# Mutating a nanobody against a Prevotellamassilia DUF1934 protein

Target, a DUF1934 domain-containing protein: MKKIKIESSLLTHTEHGEERIENQTEGHCEVGEHGVRLTFDELEENRHTVWVIADGLAECRRSGDVTSRFVFVPQRMLEAPYVIHGQTLPMQLYTHALSLKLSPKGGRCEIRYTLLQGGQAVADNHLELRFTFL

Starting nanobody: QVQLQESGGGLVQPGGSLRLSCAASGFTNFISLMRWYRQAPGEEREFVAFIRVRNGRINYADSVKGRFTISRDNGKNTLYLQMNSLKPEDTAVYFCVARNVAYISSWGQGTQVTVSS

Predicted complex (target, then binder):
Amino acid sequence: MKKIKIESSLLTHTEHGEERIENQTEGHCEVGEHGVRLTFDELEENRHTVWVIADGLAECRRSGDVTSRFVFVPQRMLEAPYVIHGQTLPMQLYTHALSLKLSPKGGRCEIRYTLLQGGQAVADNHLELRFTFL
Amino acid sequence: QVQLQESGGGLVQPGGSLRLSCAASGFTNFISLMRWYRQAPGEEREFVAFIRVRNGRINYADSVKGRFTISRDNGKNTLYLQMNSLKPEDTAVYFCVARNVAYISSWGQGTQVTVSS
């Protein structure tokens, strides 16, 4: 398990325009046979995040005040609910593309996906997740 | 979904004050950020202020700092904008915007503020 710096950039495009949300924190990386596992905390949000990223598959689990599990499989639509205190916000996501590039210094994951609510697209998202060994 | 209804707009003289309200209903427990935007005729929408739901962190556009105050009532799911020392340049439709935990925003229909002598 190696200490890392994690940088995220989410470009979200909705009917109301475009927004970029950026974040930076520190966490840990485990390099496995088929991919990487990234763990980090966002204390301001009271949120613990675990990414498991492999070729053709990514999973993001969040816990704390909000619970969610996003699974990204290219060309698949999957349920992606958010849960707060037993209440569920039903969402779906469709993954257009997923890539993971590793190097001796870290890695970069890019995911393009659409979020849906009630079967209707509500956002087109481009997530870039970059991690660097410290 | 979240539904948003603004109120409190109107006509006021330069130097005057107004307090805008925005009532939220629906999936309000999933709101992470609440904002005010404004739009003057023929202009692009302009950020005014936001407040984070979890920790109450606030930010203002430079053009309104010191004159406007954003606040919310957690128990009533209501967002406020206290506007003091109003100028003709503040004339616009003011929109309440709620962003949820999935970064999906809901917009109110807006309330007109007119600052004129």

The site lies mostly on target strands, with hydrophobic side chains at L10, I21, Y82, I84 and L89. Target E19 and loop residues E44, E45 and D65 supply negative charge. The starting nanobody meets the hydrophobic surface with CDR1 and CDR3, and the acids with R35, R52, R54, R57 and R99.

All structures and binding effects here are computed, not measured. Numbering is sequential along each chain, without an antibody scheme. The reference is the best design so far.

## 1. A102H

Following A102H, the target is predicted to be bound far worse than by the starting design. In CDR3, alanine touches target Y82, while histidine also reaches F70, M91 and L115. Binder R54 loses its hydrogen bond to the target E44 backbone. The ring may be too bulky or polar for this hydrophobic patch, and alanine stays.

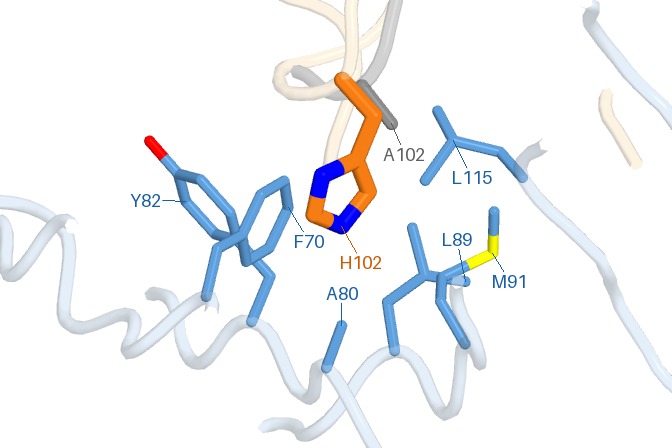
A102H near target F70, Y82, M91 and L115, with the old side chain gray, the new one orange and target residues blue. Each close-up shows one of several predicted models, with close polar atoms joined by dashes; only those that persist from model to model count as bonds in the text.

## 2. N29L, R52Y, S105N

Together, N29L, R52Y and S105N strengthen predicted binding. In CDR1, L29 trades a hydrogen bond to target Q87 for packing against I84 and Q87. In CDR2, Y52 rests against target E45 in place of a salt bridge, and in CDR3, N105 gains a hydrogen bond to target E19. Binder R54 loses several contacts. No mutation can be credited alone, and all three enter the reference.

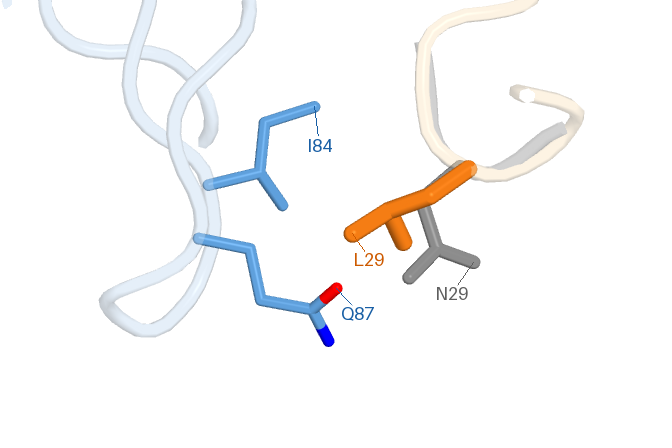
N29L beside target I84 and Q87.

## 3. F30G

The F30G variant is expected to bind far less tightly than the reference. The CDR1 phenylalanine covers target Y82, V83, I84, Q87, T88 and L89, whereas glycine only grazes I84. Uncovering this largely hydrophobic patch probably explains the loss.

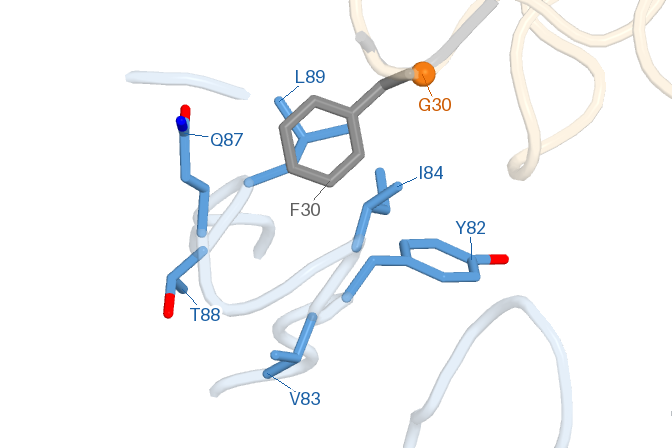
F30G with target Y82 to I84 and Q87 to L89.

## 4. L29N, S32P, R54S

For L29N, S32P and R54S, the computed result is a large loss of binding. In the reference, L29 contacts target I84 and Q87, S32 brushes target E45, and R54 lies against target D65. The variant has no reliably modelled complex, so the cause is unresolved.

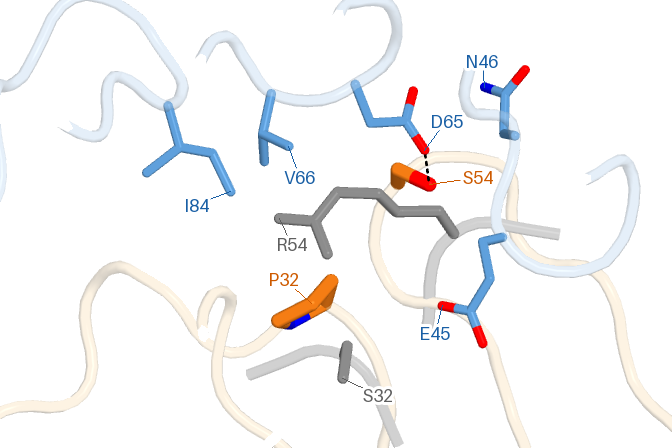
R54S and S32P near target E45, N46 and D65.

## 5. F30D, R35V, Y103W

The predicted consequence of F30D, R35V and Y103W is much poorer binding. No dependable structure emerges. Aspartate would bring charge to the patch around target I84, valine cannot keep the salt bridge to target E19, and tryptophan adds bulk by target L10 and I21. Any of these could contribute.

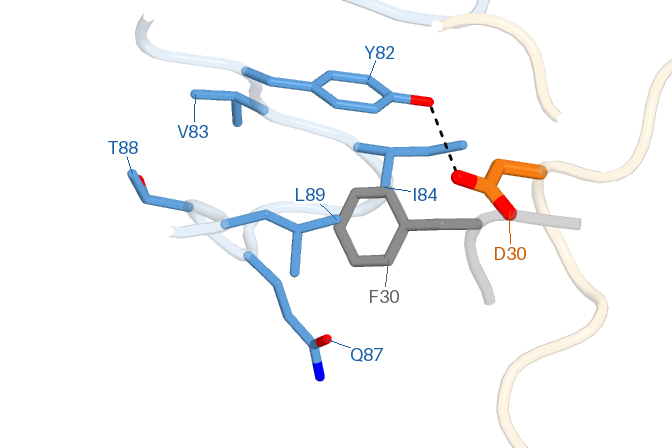
F30D facing target Y82, I84 and L89.

## 6. F30W, R35K, I104T

Following F30W, R35K and I104T, binding is expected to be far weaker. The mutations enlarge the ring over target I84, shorten the cation paired with target E19, and put a polar group where isoleucine meets target V122. The binder's placement is uncertain, and the three effects cannot be separated.

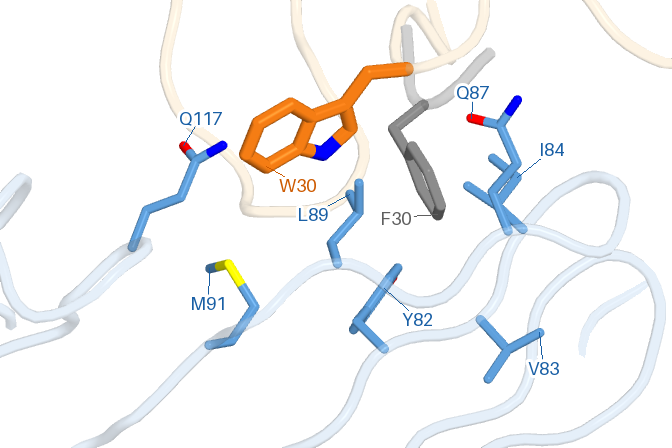
F30W near target Y82, I84, L89 and M91.

## 7. R99W

R99W greatly weakens predicted binding. In the current reference, this CDR3 arginine only skims target E19 and I21. The variant cannot be placed with confidence, but losing a flexible cation near an acidic surface is a plausible cost.

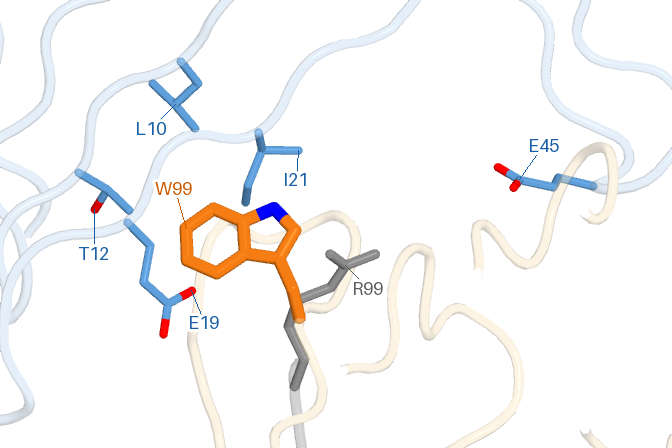
R99W among target L10, E19, I21 and E45.

## 8. R99Y

The R99Y variant is predicted to bind far less tightly than the reference. Tyrosine makes closer contact with target E19 and I21 and hydrogen-bonds to E19, and other hydrogen bonds appear nearby. However, binder R35 loses its salt bridge to E19, while binder F30 and R54 lose some packing. The neutral contacts may not repay the lost charge interactions, and R99 stays.

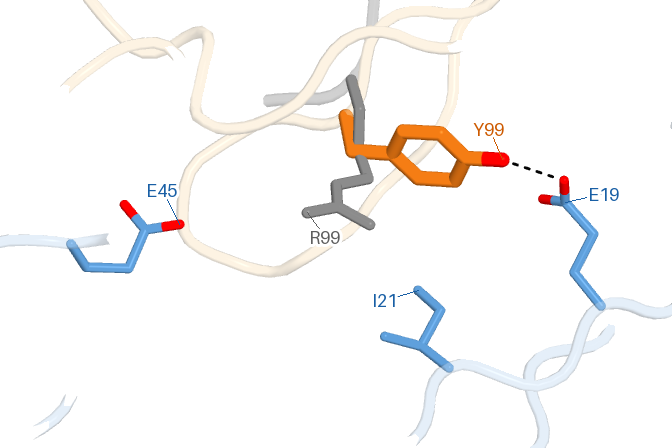
R99Y beside target E19, I21 and E45.

## 9. F30W

For F30W alone, the computed result is a gain in binding. Tryptophan covers the same target residues as phenylalanine, perhaps more fully. Binder R54 gains a salt bridge to target E45 and binder A102 reaches target M91, although binder F27 and N55 each lose a contact.

W30 joins the reference. The loss in variant 6 therefore seems to involve R35K or I104T, alone or in combination with W30.

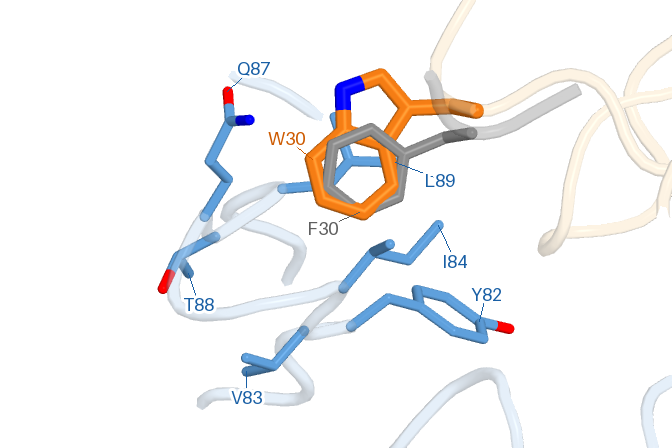
F30W against target Y82 to I84 and Q87 to L89.

## 10. Y52K, V101A, Y103V

The modelled consequence of Y52K, V101A and Y103V is a large loss of binding. In the reference, Y52 meets target E44, V101 meets target V66 and Y82, and Y103 meets target L10 and I21. Shrinking two CDR3 side chains may remove useful packing, but there is no trustworthy complex to confirm this.

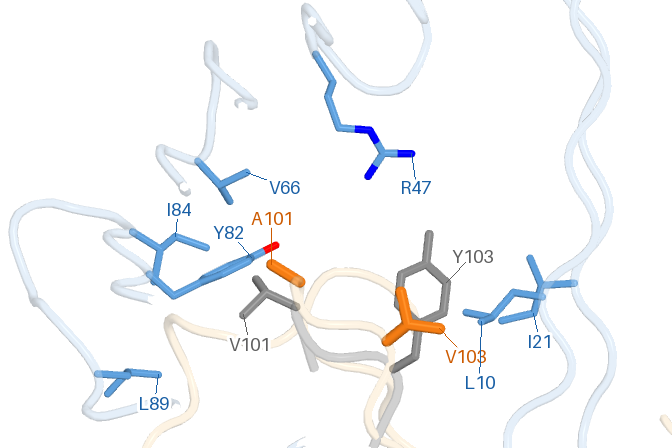
Y103V and V101A near target L10, I21, V66 and Y82.

## 11. L29H, R99I, N105R

Following L29H, R99I and N105R, predicted binding is far worse. Histidine is more polar than the leucine lying on target I84. Isoleucine cannot keep the salt bridge that R99 now makes with target E44, and R105 replaces a compact hydrogen-bond partner of target E19. The new contacts are too uncertain to single out a cause.

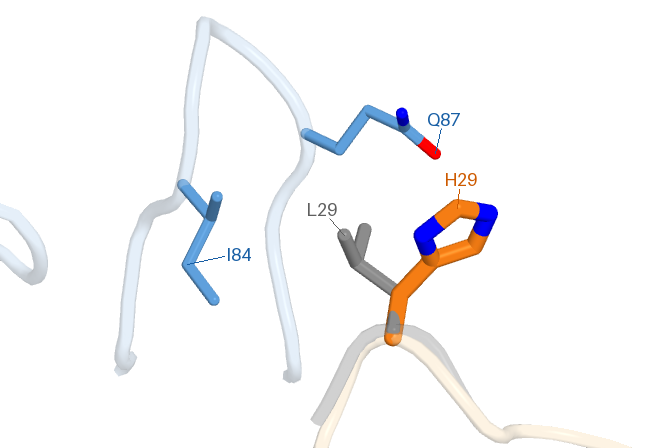
L29H by target I84 and Q87, with the variant overlaid on the earlier design's pose.

## 12. R54S

R54S sharply weakens modelled binding. The CDR2 arginine lies along target E45 and D65 and forms a salt bridge with E45. Serine offers only a hydrogen bond to the target E44 backbone, which suggests that these acidic loops favor reach and positive charge.

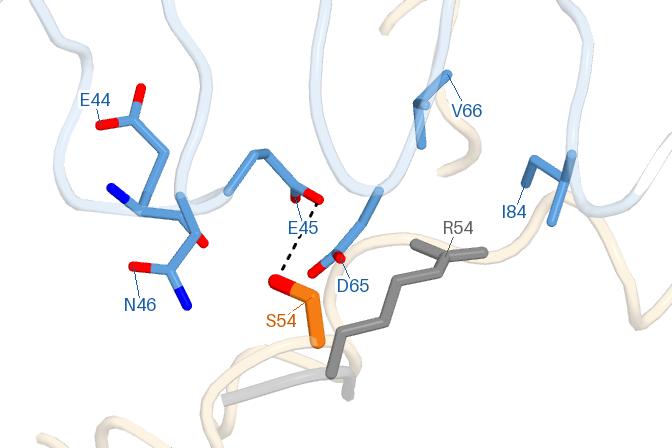
R54S among target E44, E45 and D65.

## 13. S32H

The S32H variant is expected to bind much less tightly than the reference. In CDR1, serine hardly reaches target E45, whereas histidine presses against it, and binder R54 loses its salt bridge to that residue. Despite contacts gained elsewhere, the ring may displace a more valuable interaction.

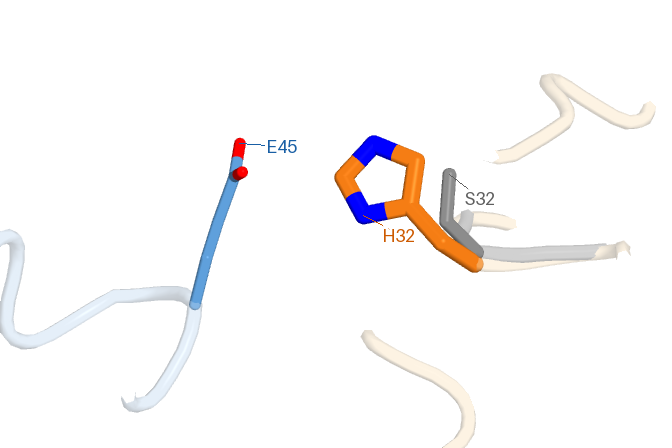
S32H next to target E45.

## 14. L29N, W30F, Y52R

For L29N, W30F and Y52R, the computed result is a loss of binding. These reversions restore the starting sequence except for N105. N29 again hydrogen-bonds to target Q87, F30 covers the same patch with a smaller ring, and R52 pairs with target E45 while binder R54 loses that salt bridge. The result agrees with variant 9 but does not isolate position 29 or 52.

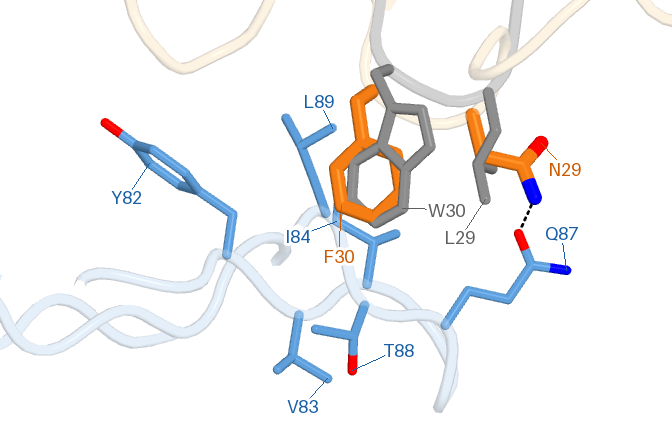
W30F and L29N with target Y82, I84, Q87 and L89.

## 15. R54L

The predicted consequence of R54L is much weaker binding. Leucine contacts target D65 and I84 but gives up the E45 salt bridge. Binder L29 loses target I84, and binder W30 loses target Y82 and V83. As with serine, the missing charge is a likely cost, here accompanied by disturbed CDR1 packing.

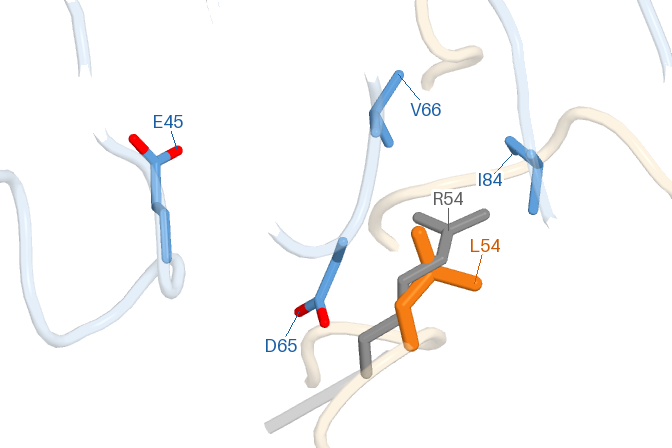
R54L near target E45, D65, V66 and I84.

## 16. A102Y

Following A102Y, the target is expected to be bound far worse than by the reference. Alanine touches target Y82 and M91. Tyrosine adds target F70, A80, L89 and L115, with hydrogen bonds to the A80 and Y82 backbones, but binder V101 loses target V66. As with histidine, extra contacts bring no benefit, possibly because a ring changes how CDR3 sits.

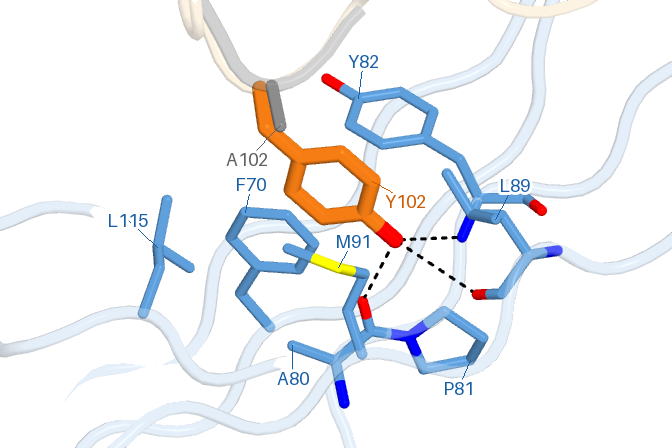
A102Y among target F70, A80, Y82, M91 and L115.

## 17. Y52F, V101E, N105S

Together, Y52F, V101E and N105S greatly weaken predicted binding. F52 lacks the tyrosine hydroxyl near target E44, E101 puts charge where valine meets target V66 and Y82, and S105 shortens the partner of target E19. Burying an acid could be costly, but no reliable structure or single mutation tests this.

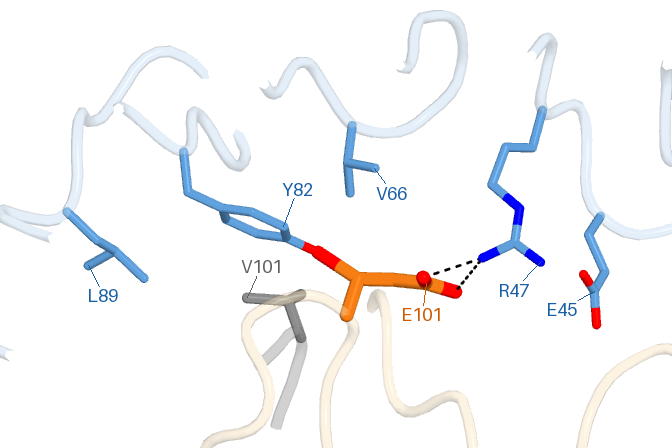
V101E near target E45, R47, V66 and Y82.

## The resulting design

The best design is variant 9, which carries N29L, F30W, R52Y and S105N. It is predicted to bind better than the start, with moderate confidence in the modelled interface.

Final nanobody: QVQLQESGGGLVQPGGSLRLSCAASGFTLWISLMRWYRQAPGEEREFVAFIYVRNGRINYADSVKGRFTISRDNGKNTLYLQMNSLKPEDTAVYFCVARNVAYINSWGQGTQVTVSS

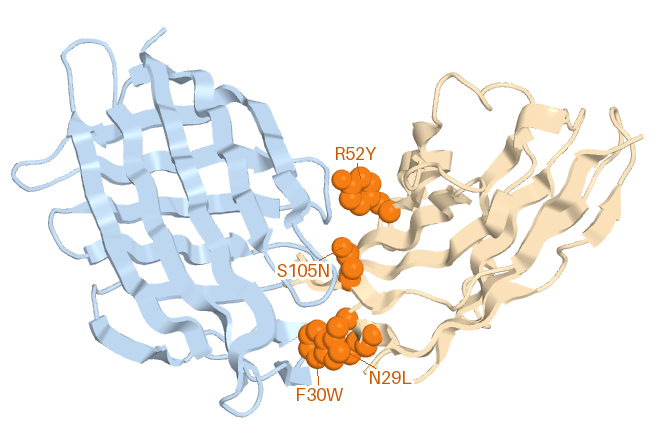
The whole final complex, with the target pale blue, the binder pale orange and side chains that differ from the start as orange spheres.

## What this target wants from a binder

The predictions favor a large aromatic at binder position 30, spread over target Y82 to I84 and Q87 to L89. Tryptophan does better than phenylalanine, and glycine far worse. Binder L29, V101, Y103 and I104 extend the hydrophobic contact, although they are only ever changed alongside other positions.

Near the target's acids, the predictions favor arginine at binder positions 54 and 99, paired in the final model with target E45 and E44. Binder R35 and N105 give target E19 a cation and a hydrogen bond, and binder Y52 lies against target E44, but their individual worth is untested.

Small side chains are favored at binder positions 32 and 102, where every ring tried brings a large predicted loss despite added contacts. The changes to avoid are adding such bulk at S32 or A102, removing the ring at position 30, and replacing R54 or R99 with neutral residues.